# Mutating a nanobody against CDP-6-deoxy-L-threo-D-glycero-4-hexulose-3-dehydrase reductase

Target sequence: MTFTVRLLPENLEFTVEHGQTVLDAAIRQQIPFPYRCRVGACGMCLCKKLSGEVSYQLEPMLTEEEQSQGWIFSCQAYAQTHLVLTWDE

Starting nanobody, numbered sequentially along the chain: DVQLQASGGGSVQAGGSLRLSCVASQNILDLLYIGWYRQVPGSQRERVALIWNQKIDYAGSVEGRFTISRDNAKNSIYLQMNNLKPEDSAVYYCRALLYGAYWGQGTQVTVSS

Computed backbone of the complex, before any changes:
Amino acid sequence: MTFTVRLLPENLEFTVEHGQTVLDAAIRQQIPFPYRCRVGACGMCLCKKLSGEVSYQLEPMLTEEEQSQGWIFSCQAYAQTHLVLTWDE
Amino acid sequence: DVQLQASGGGSVQAGGSLRLSCVASQNILDLLYIGWYRQVPGSQRERVALIWNQKIDYAGSVEGRFTISRDNAKNSIYLQMNNLKPEDSAVYYCRALLYGAYWGQGTQVTVSS
């Protein structure tokens, strides 16, 4: 099962396969995503989800408020739907 | 933090040209991408031109008329806008990505018919 991720305002798209994190898919498709630790500890892979749903294997280091505002760790997040993401706050 | 200073806006008649400049506070080779967006009042900002990973991407509405370029020695990017149309009237912004998104101040472009 494959989902599409759209980045705004860039309006660029890439695909995410089952079992890939959003970041891993982006890197393999040469989409510039910021990252450093890849484990959700440093915040470099954070972005905002404008639409769609993600899941995590382990509870993310995000407060309930941050999650409600749409923040995701792209290095740990698995797409459960098509996604629209942004780095704008 | 990345600081971005955009300039070069102005008024011009349809068919004319303008050149926008954006100076970054960091080496532009260190940025993940950098480019130009524009906004008409009441609308969302839209991508005009983007340089990322040595690739250039243009919005379809400006392709063939606008050219993005960079000068690494001056830490700058430029947008050469030719054959301007009234529809190109907007506030133009430069935007960069490093460890987050950063926007410059806008520069107004007004194209009269």
């Amino acid at each position: 099962m494959t989902f599409t991720v759209r980045l705004l305002p860039e309006n660029l798209e890439f695909t995410v396969e089952h079992g890939q994190t959003v970041l891993d898919a982006a890197i393999r498709q040469q989409i510039p995503f910021p990252y450093r630790c890849r484990v959700g500890a440093c915040g470099m892979c954070l972005c905002k989800k404008l639409s769609g749903e993600v899941s995590y294997q382990l509870e993310p280091m995000l407060t309930e408020e941050e999650q409600s505002q749409g923040w995701i760790f792209s290095c740990q997040a698995y797409a459960q739907t098509h996604l629209v993401l942004t780095w704008d706050e | 933090d990345v600081q971005l200073q955009a300039s070069g806006g102005g008024s011009v008649q349809a068919g004319g040209s303008l050149r926008l400049s954006c100076v970054a506070s960091q080496n532009i080779l260190d940025l993940l991408y950098i480019g130009w967006y524009r906004q008409v009042p009441g609308s969302q900002r839209e991508r005009v031109a983007l340089i990322w990973n040595q690739k250039i991407d243009y919005a379809g509405s400006v392709e063939g008329r606008f050219t993005i370029s960079r000068d690494n020695a001056k830490n700058s990017i430029y947008l050469q806008m030719n054959n301007l149309k009234p529809e190109d009237s907007a506030v133009y912004y430069c935007r960069a990505l490093l460890y987050g998104a950063y926007w410059g101040q806008g520069t107004q472009v007004t194209v009269s018919s």

All structures and outcomes here were computed rather than measured.

## 1. Tyr33Leu and Asn53Ser

The nanobody's Tyr33, in CDR1, lay against target Glu10 and Pro32 and hydrogen-bonded to Glu10. Asn53, in CDR2, only grazed target Gln30. Predicted binding improved after Tyr33Leu and Asn53Ser, and this mutant became the parent sequence.

Leu33 kept only Pro32, and Ser53 made no lasting contact. Framework Tyr37 took over the hydrogen bond to Glu10, while Trp52 left target Ile31 and bonded to the Gln30 backbone. That rearrangement may explain the gain, though neither mutation could be credited alone.

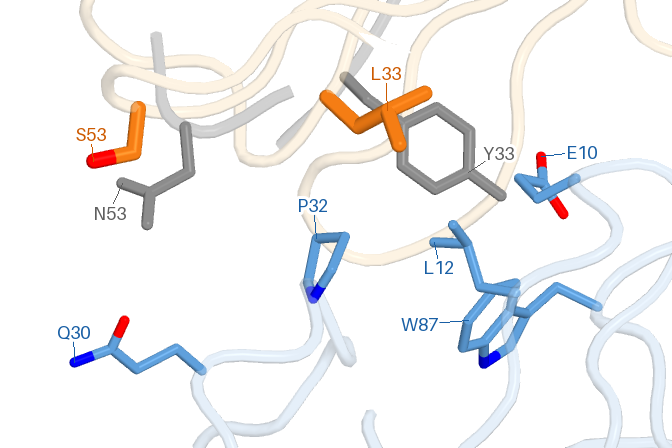
Tyr33Leu and Asn53Ser with target Glu10, Leu12, Gln30, Pro32 and Trp87; old side chains are gray, new ones orange and target residues blue. These views use one predicted model apiece and draw its polar contacts as dashes; the discussion ignores those that don't recur across predictions.

## 2. Leu33Phe and Gln54Gly

Leu33 rested on target Pro32, and Gln54 in CDR2 had no stable partner. With Leu33Phe and Gln54Gly, the nanobody was predicted to bind far worse, and both were discarded.

No reliable complex emerged. The ring might have crowded its neighbours, or glycine might have loosened CDR2; this pair could not distinguish the two.

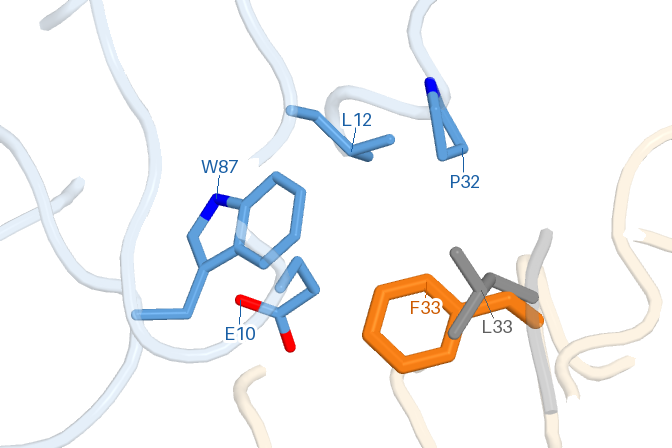
Leu33Phe with target Glu10, Leu12, Pro32 and Trp87.

## 3. Arg95Tyr and Ala101Val

In CDR3, Arg95 touched target Pro9 and formed salt bridges with Glu10 and Asp88, while Ala101 sat against Trp87. Arg95Tyr and Ala101Val rendered the nanobody a much weaker predicted binder, so the parent sequence stayed.

The mutant could not be placed with confidence. Tyrosine lacks the charge to pair with two carboxylates, and valine adds bulk beside Trp87, so either could have been responsible.

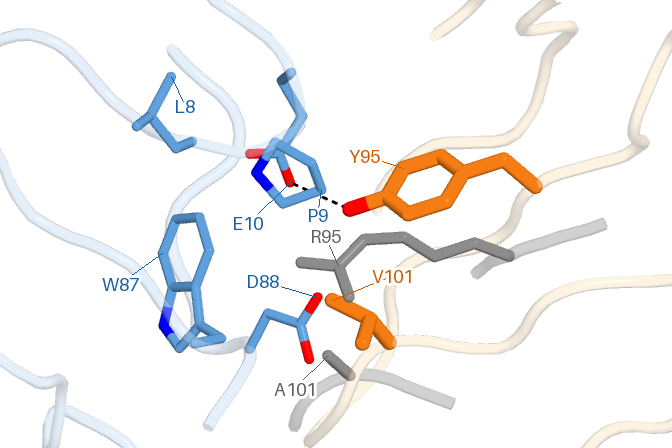
Arg95Tyr and Ala101Val with target Leu8, Pro9, Glu10, Trp87 and Asp88.

## 4. Leu33Phe, Trp52Tyr and Tyr99Asp

Leu33 touched target Pro32. Trp52 covered Leu12 and Pro32 and bonded to the Gln30 backbone, while Tyr99 in CDR3 lay against Arg36 and Met44, hydrogen-bonding to the arginine. With all three mutated, the complex was expected to form more readily, and this became the parent sequence.

Phe33 reached Glu10 and Trp87, and nanobody Leu97 picked up Pro32. Tyr52 kept Leu12 and Pro32 without the hydrogen bond, and Asp99 kept only Met44. Phe33 was evidently acceptable here, so the second mutant's setback probably came from Gly54 or from combining Phe33 with other residues, such as the bulkier Trp52.

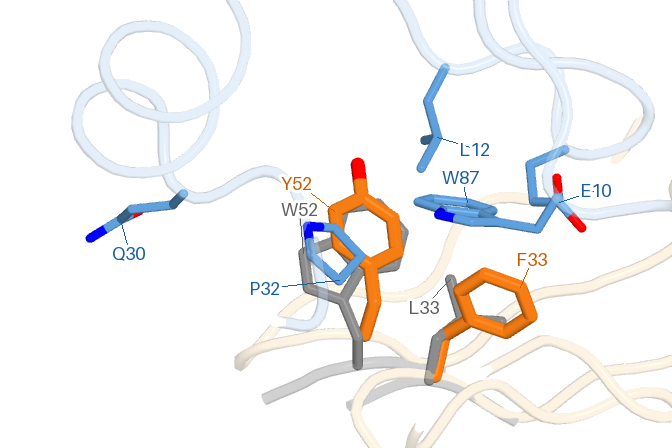
Trp52Tyr and Leu33Phe with target Glu10, Leu12, Gln30, Pro32 and Trp87.

## 5. Phe33Lys

The nanobody's Phe33 lay against target Glu10 and Trp87. Carrying Phe33Lys, it was severely impaired in predicted binding relative to the parent sequence, which was retained.

There was no trustworthy binding mode. Although lysine could in principle pair with Glu10, it probably brought a charge into a largely nonpolar spot, close to the nanobody's already positive Arg95.

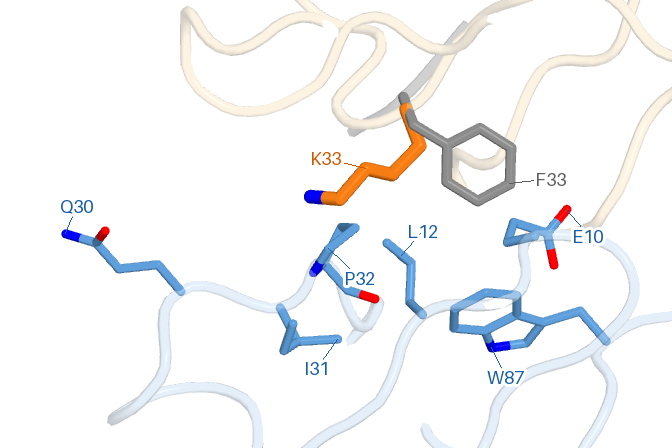
Phe33Lys laid onto the parent's pose, with target Glu10, Leu12, Gln30, Ile31, Pro32 and Trp87.

## 6. Tyr52Phe

Tyr52 covered target Leu12 and Pro32. Modelled binding under Tyr52Phe, which removes only a hydroxyl, was greatly impaired, and the tyrosine stayed.

Phe52 touched the same residues, although nanobody Leu50 lost its contact with Glu10. The hydroxyl had shown no hydrogen bond to the target, so the contacts did not explain a drop this large.

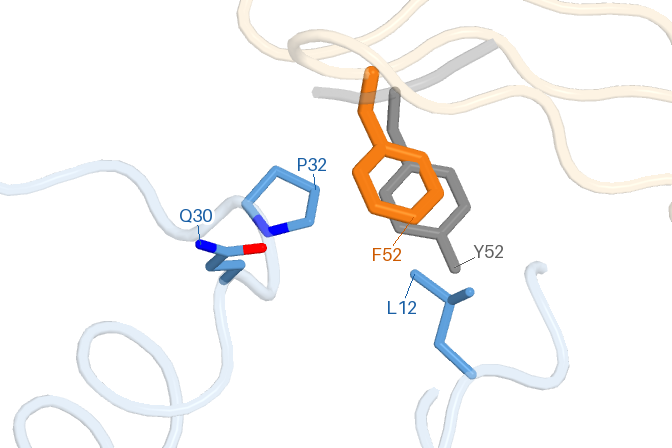
Tyr52Phe with target Leu12, Gln30 and Pro32.

## 7. Leu32Met

Leu32, in CDR1, rested on target Pro34. Predicted binding after Leu32Met remained comparable, and the parent sequence kept its leucine.

Met32 spread across target Pro32, Phe33 and Pro34. One flexible hydrophobic side chain apparently served as well as another on this loop, and the wider contact brought no clear benefit.

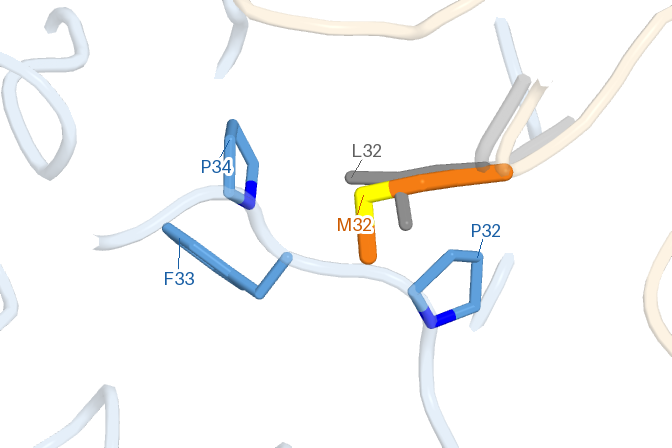
Leu32Met with target Pro32, Phe33 and Pro34.

## 8. Gly100Arg

Gly100, in CDR3, had no persistent contact with the target. The Gly100Arg mutant was predicted to bind better and became the parent sequence.

Arg100 had no lasting partner either, but the interface shifted. Nanobody Leu32 gained target Pro32, Phe33 gained Leu12, and Ala101 gained Asp88; Tyr37 let go of Glu10, and Leu97 of Pro32. The effect was presumably indirect. Replacing glycine may have restrained CDR3, or the positive charge may have suited an acidic target.

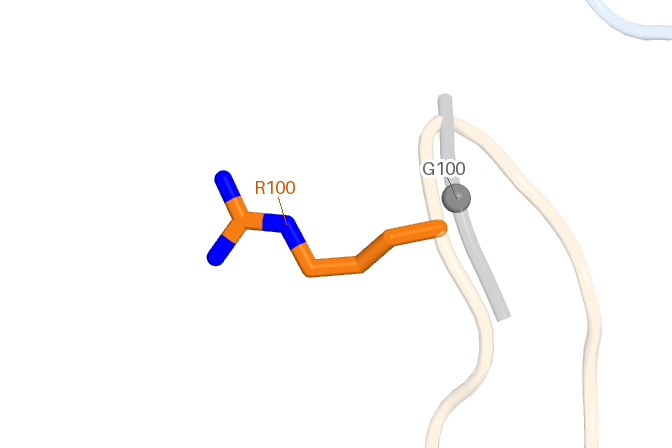
Gly100Arg, with no target residue close enough to be drawn.

## 9. Phe33Tyr, Tyr52Trp and Ser53Asn

These mutations restored three starting residues. In the parent sequence, Phe33 touched target Glu10, Leu12, Pro32 and Trp87, Tyr52 covered Leu12 and Pro32, and Ser53 now bonded to the Gln30 backbone. The reversions left the nanobody about equally potent in predicted binding, and were not adopted.

All those contacts survived. Tyr33 added a hydrogen bond to the Pro32 backbone, and Trp52 added Ile31. In this background, either set of two aromatics and a small polar residue seemed adequate.

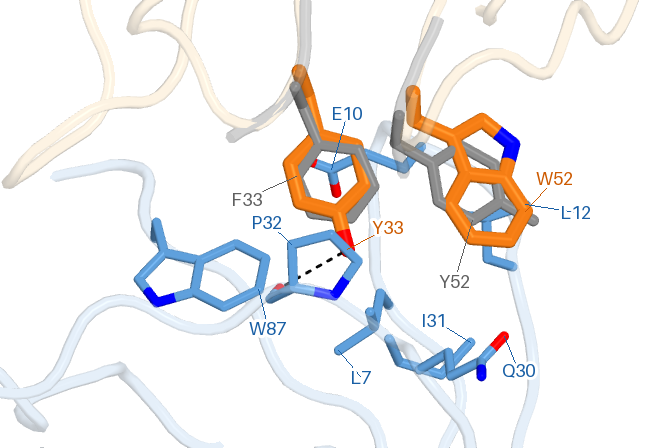
Phe33Tyr and Tyr52Trp with target Leu7, Glu10, Leu12, Gln30, Ile31, Pro32 and Trp87.

## 10. Leu32Trp

The nanobody's Leu32 lay on target Pro32 and Pro34. With Leu32Trp, the complex was expected to form less readily, so leucine remained.

Trp32 extended along the target from Pro32 to Tyr35, and nanobody Tyr37 and Lys55 gained hydrogen bonds to Glu10 and Gln30, respectively. However, Phe33 lost Leu12, Ser53 lost its bond to Gln30, and Ala101 lost Asp88. The large indole probably won its own contacts by shifting the rest of the nanobody.

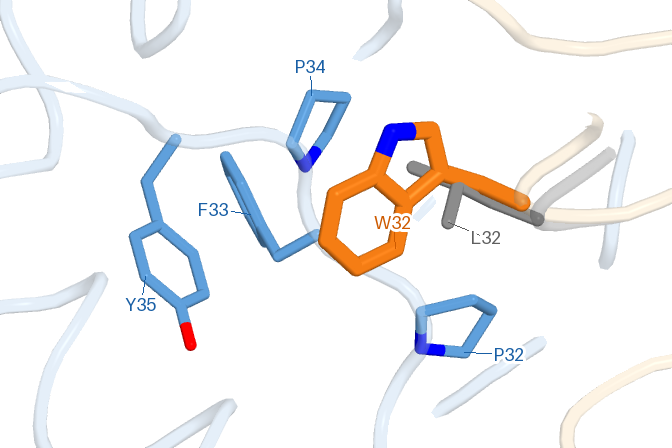
Leu32Trp with target Pro32, Phe33, Pro34 and Tyr35.

## 11. Leu50Lys and Asp99Ser

Leu50, in CDR2, sat against target Glu10 and Leu12, and Asp99 touched Met44. Carrying Leu50Lys and Asp99Ser, the nanobody fell far below the parent sequence in predicted binding, and both were dropped.

No convincing complex was obtained. Lysine was the likelier cause, since it replaced a snug nonpolar contact at Leu12 with a long, charged chain, but Ser99 was not tested separately.

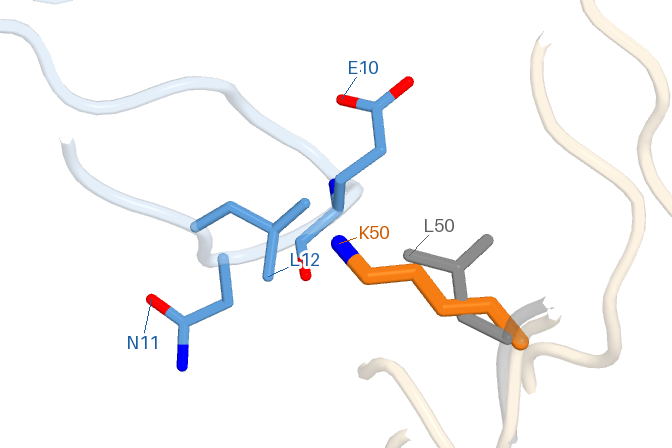
Leu50Lys laid onto the parent's pose, with target Glu10, Asn11 and Leu12.

## 12. Ala101Ile

The nanobody's Ala101 nestled against target Trp87 and Asp88. Computed binding under Ala101Ile was drastically impaired, and alanine was kept.

The mutant had no dependable placement on the target. There was probably too little room for a branched side chain, which also suggested that valine could have contributed to the third mutant's decline.

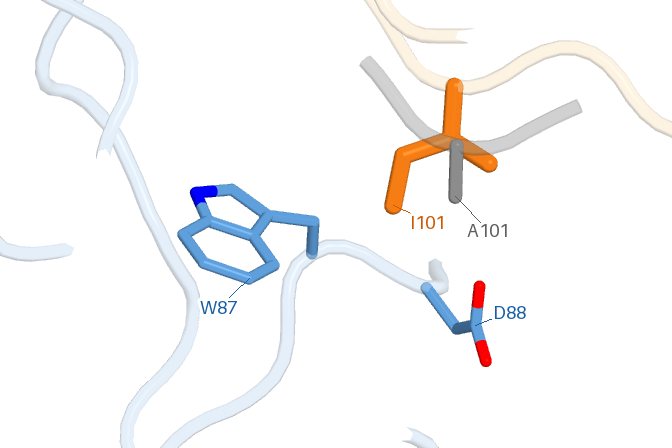
Ala101Ile with target Trp87 and Asp88.

## 13. Phe33Leu and Leu98Ile

Phe33 spanned target Glu10, Leu12, Pro32 and Trp87, whereas Leu98 in CDR3 just brushed Pro34. Predicted binding deteriorated after Phe33Leu and Leu98Ile, leaving the parent sequence in place.

Leu33 held only Glu10 and Pro32, and Ile98 stayed marginal. Nanobody Tyr37 regained Glu10 and Leu97 reached Pro34, but Ala101 lost Asp88. Losing the ring's reach was a plausible cause. Leu33 had been part of the first mutant's gain, but in a different background and alongside Asn53Ser.

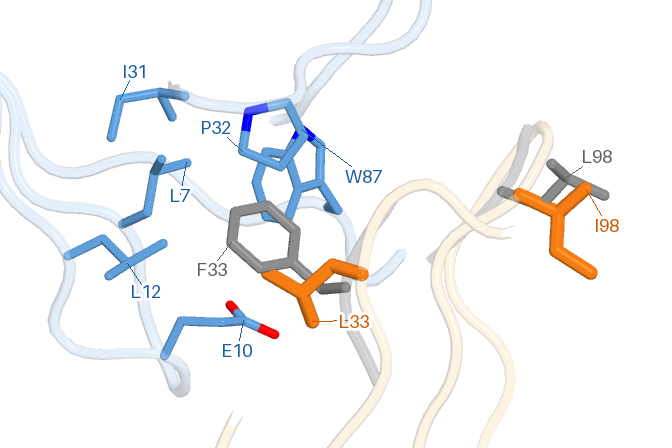
Phe33Leu and Leu98Ile with target Leu7, Glu10, Leu12, Ile31, Pro32 and Trp87.

## 14. Leu50Phe

The nanobody's Leu50 contacted target Glu10 and Leu12. The Leu50Phe mutant was predicted to bind much worse and was set aside.

It gave no credible docked arrangement. Phenylalanine is also nonpolar, so the trouble was probably size or shape. Together with the Lys50 mutant, this suggested a site fitted closely to leucine.

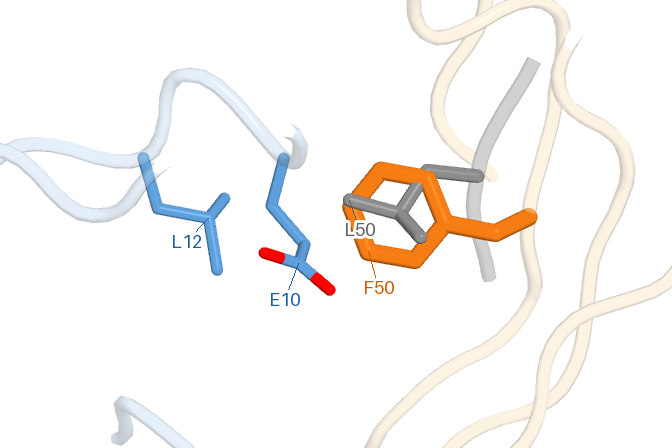
Leu50Phe with target Glu10 and Leu12.

## 15. Leu32Glu and Phe33Ser

Leu32 covered target Pro32 and Pro34, and Phe33 touched Glu10, Leu12, Pro32 and Trp87. Leu32Glu and Phe33Ser made the nanobody a weaker predicted binder, and neither was retained.

Glu32 lay against the target's Phe33 and Pro34, while Ser33 reached only Pro32. Nanobody Leu97 gained Pro34, but Ser53 lost its bond to Gln30 and Ala101 lost Asp88. Two polar residues probably covered this hydrophobic surface poorly, though their effects could not be separated.

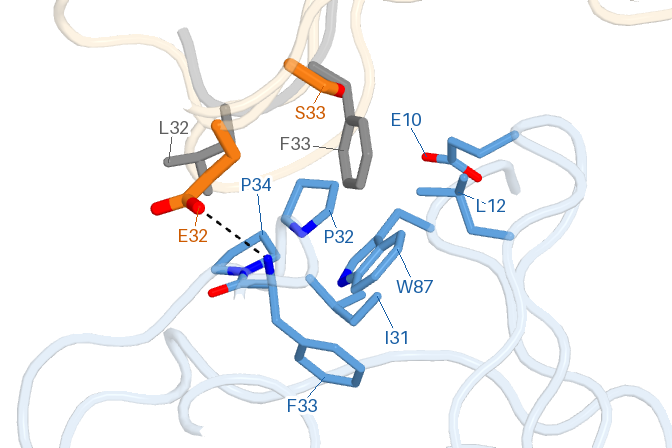
Phe33Ser and Leu32Glu with target Glu10, Leu12, Ile31, Pro32, Phe33, Pro34 and Trp87.

## 16. Phe33Leu, Tyr52Val and Leu97Pro

Phe33 and Tyr52 shared target Leu12 and Pro32, with Phe33 also touching Glu10 and Trp87. Leu97, in CDR3, leaned on Trp87. With these three mutations, the complex was expected to form far less readily, and the parent sequence stood.

Its geometry could not be established. Three hydrophobic contacts were probably reduced at once, and proline may also have distorted CDR3.

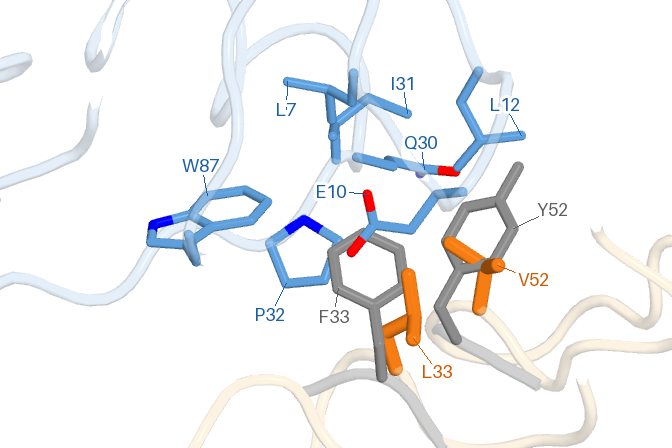
Phe33Leu and Tyr52Val laid onto the parent's pose, with target Leu7, Glu10, Leu12, Gln30, Ile31, Pro32 and Trp87.

## 17. Leu50Phe and Tyr52Phe

Leu50 and Tyr52 both touched target Leu12, with Leu50 also meeting Glu10 and Tyr52 meeting Pro32. Carrying both phenylalanines, the nanobody was heavily impaired in predicted binding, and the pair was rejected.

Again the complex was unresolved. Each mutation had been very damaging alone, and neither appeared to compensate for the other.

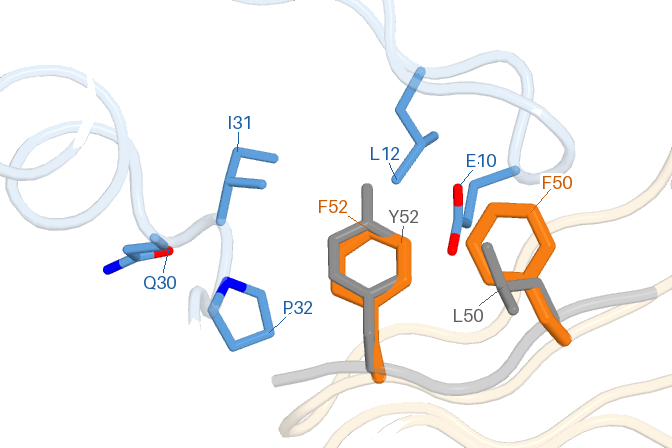
Tyr52Phe and Leu50Phe laid onto the parent's pose, with target Glu10, Leu12, Gln30, Ile31 and Pro32.

## The best design and what the target favored

The best design was the eighth mutant, which differed from the start by Tyr33Phe, Trp52Tyr, Asn53Ser, Tyr99Asp and Gly100Arg. It was predicted to bind far better than the starting nanobody, with moderate confidence in the interface.

Final sequence: DVQLQASGGGSVQAGGSLRLSCVASQNILDLLFIGWYRQVPGSQRERVALIYSQKIDYAGSVEGRFTISRDNAKNSIYLQMNNLKPEDSAVYYCRALLDRAYWGQGTQVTVSS

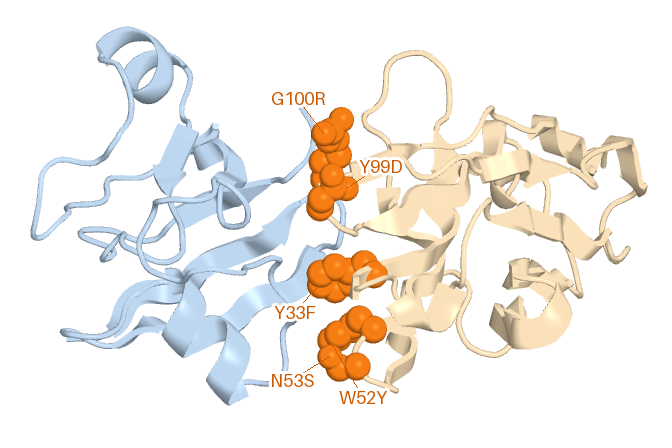
The final complex, with the target pale blue, the nanobody pale orange and side chains that differ from the start as orange spheres.

The predictions favored hydrophobic cover over target Leu12, Pro32, Pro34 and Trp87. In the final background, that meant an aromatic at nanobody position 33, leucine at 50, tyrosine at 52 (or tryptophan, alongside Tyr33 and Asn53), and a medium-sized nonpolar residue at 32, with Leu97 against Trp87. Serine or asparagine at 53 supplied a hydrogen bond to the Gln30 backbone.

At the target's acidic pair, the favored designs kept Arg95 bridging Glu10 and Asp88, with framework Trp103 bonded to Asp88 and Tyr37 and Arg47 against Pro9 and Glu10, although none of these was mutated alone. Position 101 seemed to need a small side chain, and arginine was preferred to glycine at 100 despite making no steady contact.

The predictions argued against lysine at 33, phenylalanine at 50 or 52, isoleucine at 101 and tryptophan at 32. Less directly, they also disfavored lysine at 50 and a polar pair at 32 and 33.